An arginine on one of the target's helices stood out at this site, offering a binder both a long side chain to lie against and a hydrogen-bonding partner. The target was a CFEM domain-containing protein from Hypocreomycetidae (possibly just one domain of it), and the binder was a nanobody.

Target: MHLTAAIVAFCAIAVSAQDLGGLPECAKPCFIDNFPKSGCSNPNDYSCLCQSKNYIEAVTGCVVQKCQGTDLLDARQWAAEKCKAAGHPI

Starting nanobody: EVQLVESGGGLVQTGDSLRLSCAASGSISDALLVAWFRQAPGKQRELVARVLNDGIINYADFAKVRFTISRDTAKQTVYLQMSSLRPEDTAVYYCAVLKRIHFYWGQGTQVTVSS

Structure prediction before any mutation:
């Protein structure tokens, strides 16, 4: 029995439906792949996500690596607006 | 917090060189990214060059041959050496630093290249 695989299977629903509409394509894997670092149970709970410093920092570092030009700035603006709307401006 | 002040812009002729400087009020050695952006009238701000925290440097296609980004960590200063300037390089040039999750921007320095 693979404990890691069993844990991932039980949490599959929690990672599957993150709403990233309007985010540049280069940044989308950064939000999705780093969600496990957030400590949040719901990938659309921006109140939780925007308070997770580990998640925000991991996503920021990832976006810097994967996005350039206007996409980098657009991804930062997108995240800032989501967190502002959730009551936790970054 | 860090404050950034750009200098070195001005009016030059096609083919000239300019060196832009960006002085930081605090340490930038822990920045994820130090960069130069530019914004021409009526256009979106665009990346010119960046240095990542692992030392990797990336240039926009228009800058790859003609521009060089560098930094002097002892002076907390970022430079952009621009050569073979063309009228299409006319823009306000901005220094930017990303520390953790926050961008800090300078006020910009105008570069105008006459034909």

All structures and binding changes here were computed predictions, not measurements. Numbering runs sequentially along each chain, without an antibody scheme.

That arginine, target Arg76, initially touched the binder's Phe103 and hydrogen-bonded to the backbone of Ile101, both in CDR3. Every substitution was made in the binder, starting from the best design so far, called the baseline.

## Round 1: Positions 52, 102 and 103

With Leu52Pro in CDR2 and His102Arg and Phe103Val in CDR3, the predicted complex weakened sharply. No reliable binding arrangement emerged. Phe103 had rested against target Leu72, Leu73 and Arg76, while the other two residues only grazed the target. Valine's shorter reach may have mattered, but the substitutions could not be judged separately.

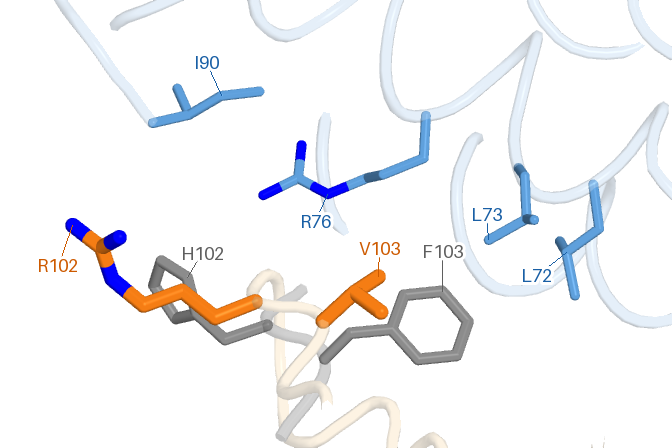
Phe103Val and His102Arg near target Leu72, Leu73, Arg76 and Ile90, with old side chains gray, new ones orange and target residues blue. Here and below, any dashes link polar atoms that lie close in one sampled model; the description keeps to bonds found in a majority of the models.

## Round 2: Position 101

Ile101Pro was computed to be strongly negative for binding, and the nanobody could not be placed with confidence. Isoleucine had lain against target Ile56 and Glu57 while its backbone bonded to Arg76. Proline lacks an amide hydrogen and restricts the backbone, so it probably disturbed this part of CDR3.

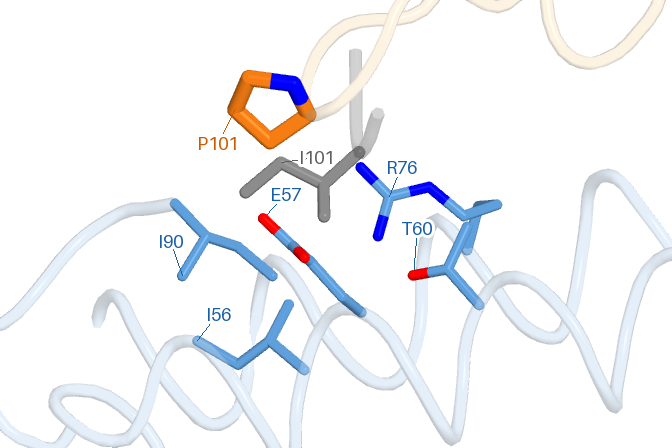
Ile101Pro, laid onto the earlier pose, near target Ile56, Glu57 and Arg76.

## Round 3: Position 102

Swapping in His102Phe left a weaker predicted binder. Histidine had brushed target Arg76 and Ile90, whereas phenylalanine found no consistent partner. The greasier ring apparently gained nothing in exchange for histidine's polarity.

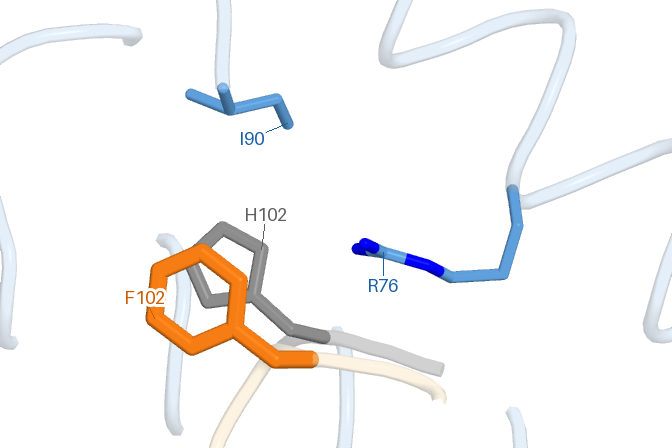
His102Phe near target Arg76 and Ile90.

## Round 4: Position 32

Owing to Leu32Ser in CDR1, the modelled complex strengthened, and this became the baseline. Leucine had only skimmed target Thr60 and Gly61, and serine made no lasting contact. Hydrogen bonds appeared elsewhere: binder Gln44 to target Asp74, binder Leu47 to target Gly69 (backbone to backbone), and binder Arg50 to the backbone of target Gln65. Removing bulk may have let the nanobody settle better.

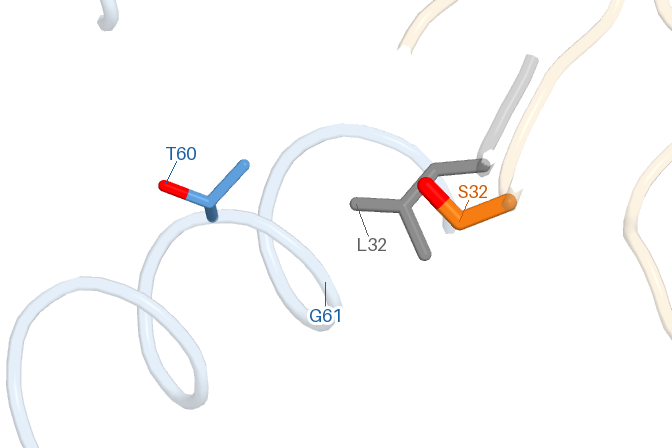
Leu32Ser near target Thr60 and Gly61.

## Round 5: Position 52

The computed outcome of Leu52Asp was a large loss of binding. Leucine had packed against target Gln65, which the short, charged aspartate hardly reached. Binder Arg50 and Ile101 gained packing, but the new bonds to target Asp74 and Gly69 vanished, as did binder Leu98's contact with target Val64. This suggested that the whole nanobody had shifted.

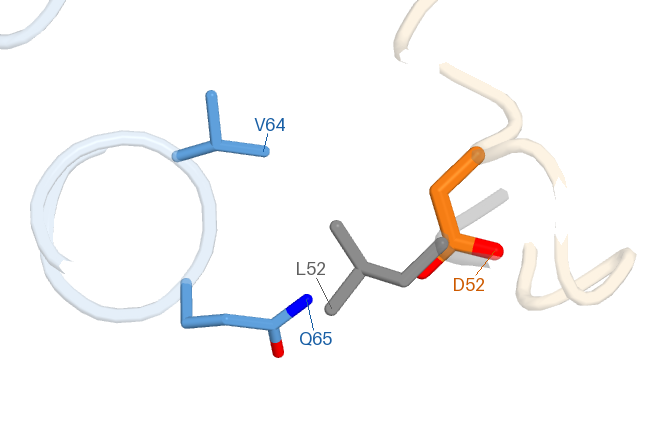
Leu52Asp near target Val64 and Gln65.

## Round 6: Position 103

Phe103Met gave a stronger predicted binder and was carried forward. Phenylalanine had touched target Leu72 and Arg76, and methionine kept only Arg76. The contacts did not explain the gain, though a flexible chain may fit beside arginine more easily than a rigid ring.

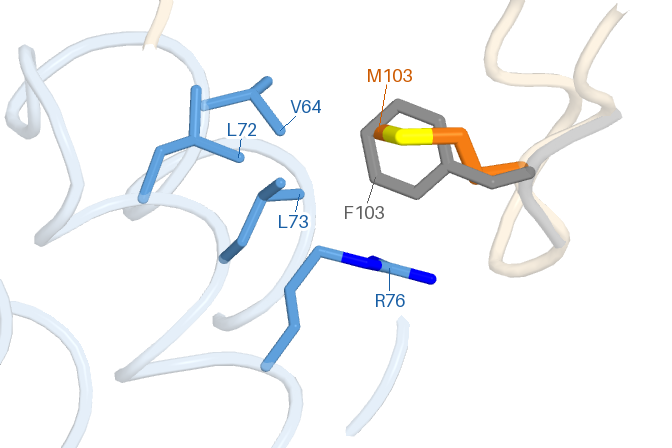
Phe103Met near target Leu72, Leu73 and Arg76.

## Round 7: Positions 50, 52 and 100

With Arg50Trp and Leu52Ser in CDR2 and Arg100Gln in CDR3, the modelled complex became far weaker. No dependable pose remained. Arg50 had hydrogen-bonded to the backbone of target Val64, Gln65 and Cys67, Leu52 had covered Val64 and Gln65, and Arg100 had formed a salt bridge with Glu57. Losing any of these could have been responsible.

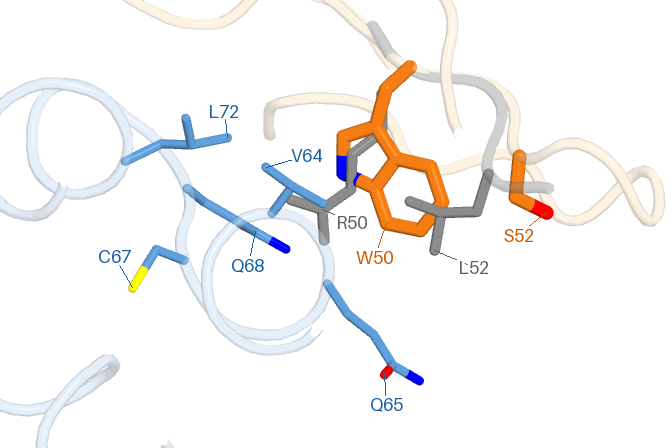
Arg50Trp and Leu52Ser, laid onto the earlier pose, near target Val64, Gln65 and Cys67.

## Round 8: Position 52

Against the baseline, Leu52Val was computed to be much worse for binding. The shorter side chain kept target Val64 but lost Gln65. As with aspartate, the bonds to target Asp74 and Gly69 disappeared, along with binder Leu98's contact with Val64. In this background, leucine's reach seemed to steady the wider interface.

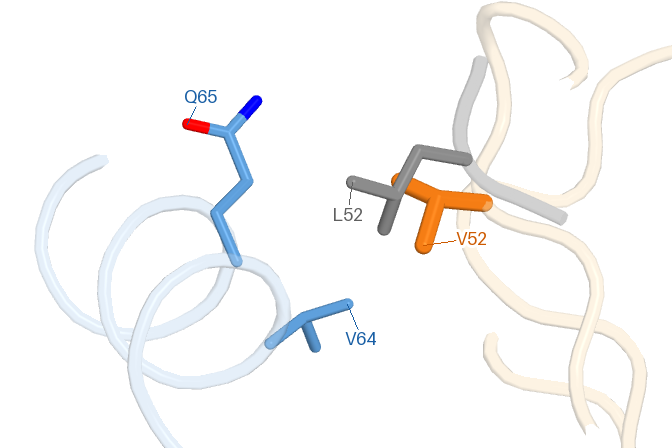
Leu52Val near target Val64 and Gln65.

## Round 9: Positions 33, 52 and 103

Swapping in Leu33Met, Leu52Lys and Met103Gln left a far weaker predicted binder, with no trustworthy pose. Leu33 in CDR1 and Leu52 had both met target Val64, and Met103 had lain along Arg76. Two nonpolar side chains became polar or charged, a plausible cost, but no single substitution could be blamed.

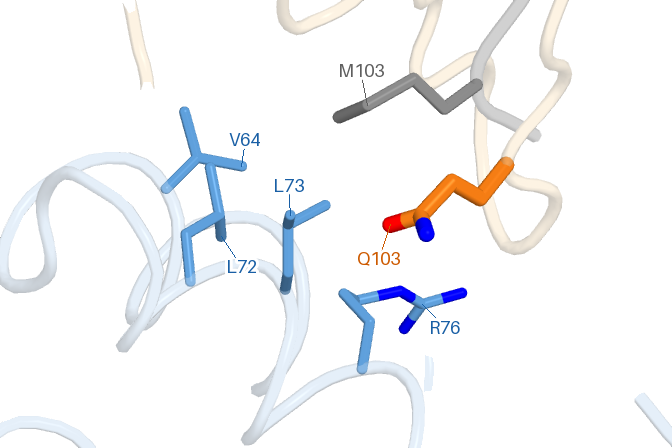
Met103Gln near target Leu72, Leu73 and Arg76.

## Round 10: Position 98

Owing to Leu98Ile in CDR3, the predicted complex weakened greatly. Leucine had contacted target Thr60 and Val64, while isoleucine, which branches closer to the backbone, met Arg76 instead. Binder Met103 gained target Leu73, but the framework lost its hold on target Thr70, Asp74 and Gly69. In this setting, the new shape apparently displaced the nanobody.

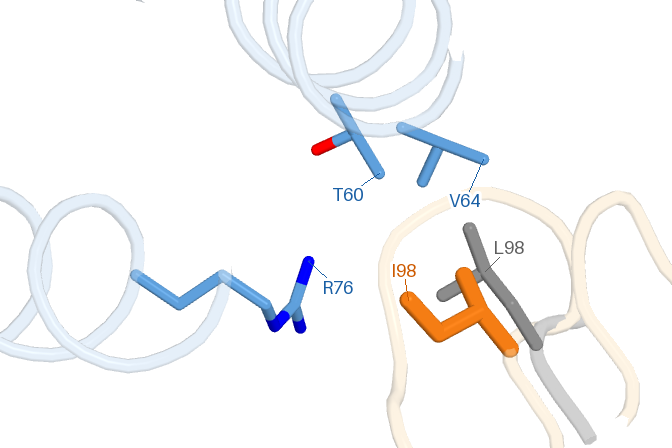
Leu98Ile near target Thr60, Val64 and Arg76.

## Round 11: Position 100

Arg100Asn was computed to be heavily negative for binding. Arginine had paired with target Glu57, despite lying near the positive target Lys53. The short, neutral asparagine merely grazed target Thr60. The salt bridge was probably worth much more than any relief from repulsion.

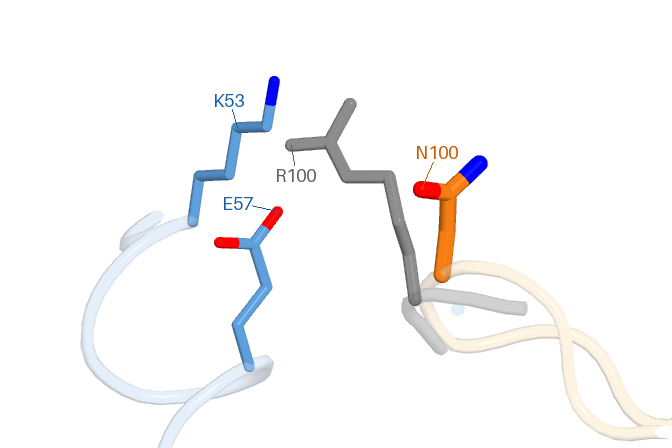
Arg100Asn near target Lys53 and Glu57.

## Round 12: Position 52

Introducing Leu52Tyr made for a much weaker predicted binder. Leucine's packing on target Val64 and Gln65 gave way to an uncertain pose, perhaps because the large ring could not fit there.

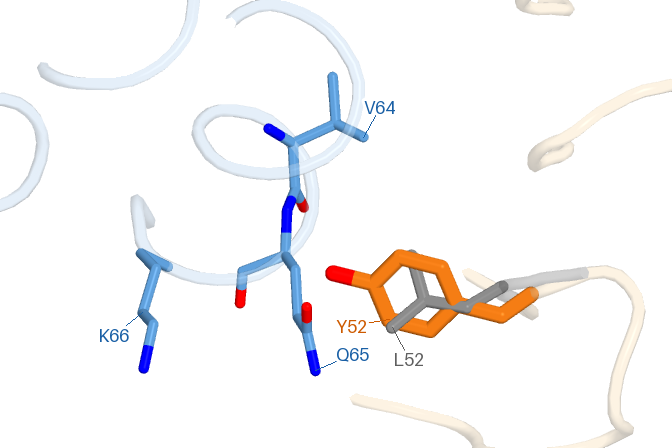
Leu52Tyr, laid onto the earlier pose, near target Val64, Gln65 and Lys66.

## Round 13: Position 50

With Arg50Tyr, the modelled complex weakened severely, and no convincing arrangement was found. Arginine had bonded to the backbone of target Val64, Gln65 and Cys67, where a helix gives way to a loop. Its guanidinium group suits exposed carbonyls, and tyrosine's hydroxyl presumably could not replace it.

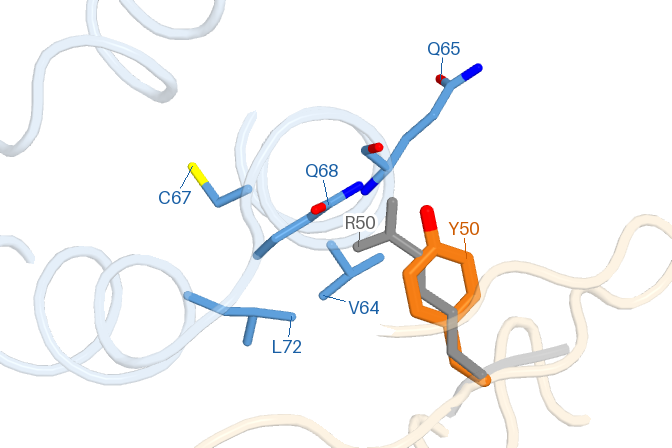
Arg50Tyr, laid onto the earlier pose, near target Val64, Gln65 and Cys67.

## Round 14: Positions 32, 53 and 98

Together, Ser32Thr, Asn53Lys and Leu98Ile were computed to improve binding, and they formed the new baseline. Thr32 lightly touched target Thr60, Gly61 and Val64, which serine had not. Binder position 53, in CDR2, stayed clear of the target. Ile98 traded target Val64 for Arg76 but this time kept Thr60, and binder Met103 gained target Leu73. Since Leu98Ile alone had hurt, one or both companions seemed to change how it fitted.

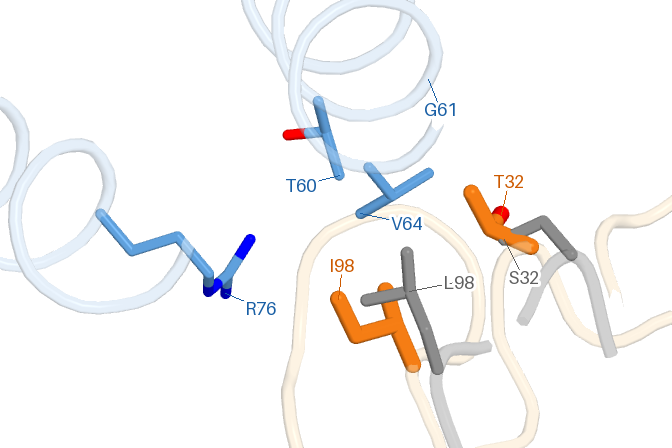
Leu98Ile and Ser32Thr near target Thr60, Gly61, Val64 and Arg76.

## Round 15: Position 52

Swapping in Leu52Val left a roughly equal predicted binder, so the baseline kept leucine. Valine now retained both target Val64 and Gln65, and binder Arg50 added packing against Gln65. The contrast with round 8 suggested that the intervening substitutions had brought these residues within valine's reach.

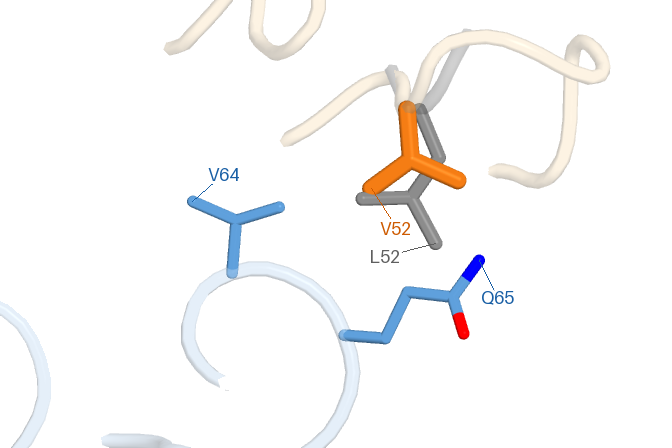
Leu52Val near target Val64 and Gln65.

## Round 16: Position 33

Owing to Leu33Phe, the predicted complex weakened. Phenylalanine kept leucine's contact with target Val64 and also reached Leu72. The extra contact did not account for the decline, though the ring may have crowded the space.

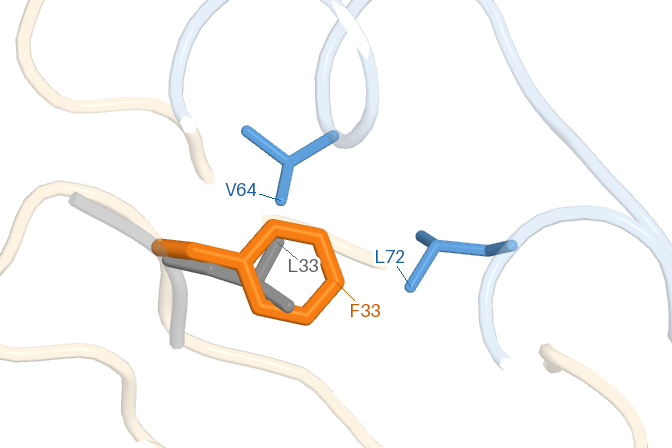
Leu33Phe near target Val64 and Leu72.

## Round 17: Positions 29, 56 and 103

The computed outcome of Ser29Ala, Ile56Thr and Met103Phe was negative for binding. Binder positions 29 (CDR1) and 56 (CDR2) had no stable target contact before or after. Phe103 kept target Arg76 but exchanged Leu73 for Thr60, and binder Ile98 lost both Thr60 and Arg76. The ring may have displaced Ile98, consistent with round 6, although its effect was not isolated here.

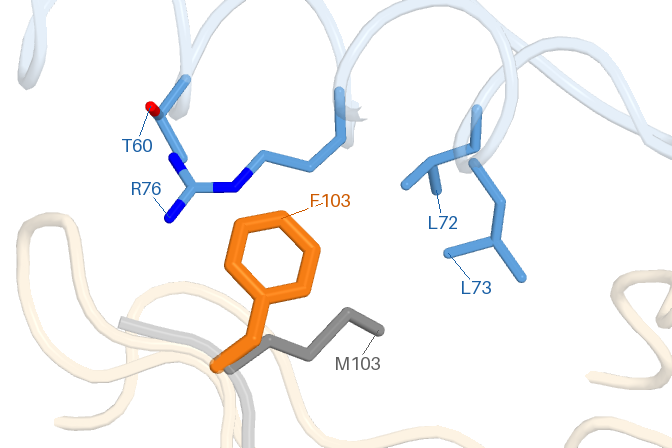
Met103Phe near target Thr60, Leu72, Leu73 and Arg76.

## What the predictions favored

The best design came from round 14 and differed from the start by Leu32Thr, Asn53Lys, Leu98Ile and Phe103Met. It was predicted to bind far better, with a confidently modelled interface.

Final nanobody: EVQLVESGGGLVQTGDSLRLSCAASGSISDATLVAWFRQAPGKQRELVARVLKDGIINYADFAKVRFTISRDTAKQTVYLQMSSLRPEDTAVYYCAVIKRIHMYWGQGTQVTVSS

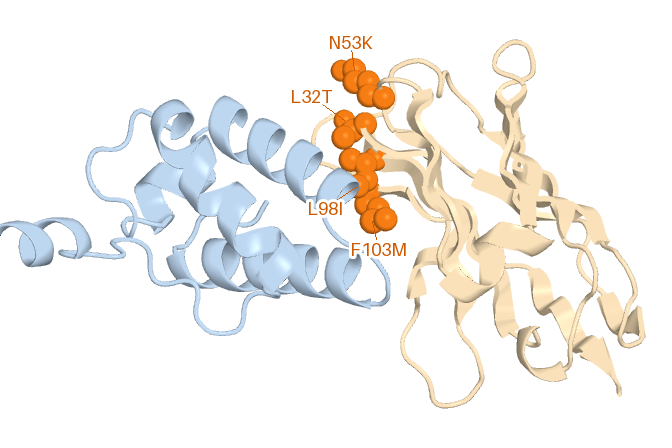
The whole final complex, with the target pale blue, the binder pale orange and side chains differing from the start as orange spheres.

The predictions favored two arginines on the binder: Arg50 for the target backbone at Val64, Gln65 and Cys67, and Arg100 for target Glu57. Around them they favored aliphatic side chains, with Leu33 and Leu52 over target Val64, Ile101 against target Ile56 and Glu57, and Ile98 and Met103 along target Arg76. Binder position 32 did best when small, and Ile98 was favored only in the company of Thr32 and Lys53.

The nanobody's framework also carried the interface. Its Phe37, Arg45 and Trp105 covered target Leu73, while Gln44 and Leu47 bonded to target Asp74 and Gly69, and losing those bonds accompanied several large predicted declines. The predictions argued against aromatic substitutions at binder positions 33, 50, 52, 102 and 103, aspartate at 52, proline at 101, and giving up the salt bridge at 100.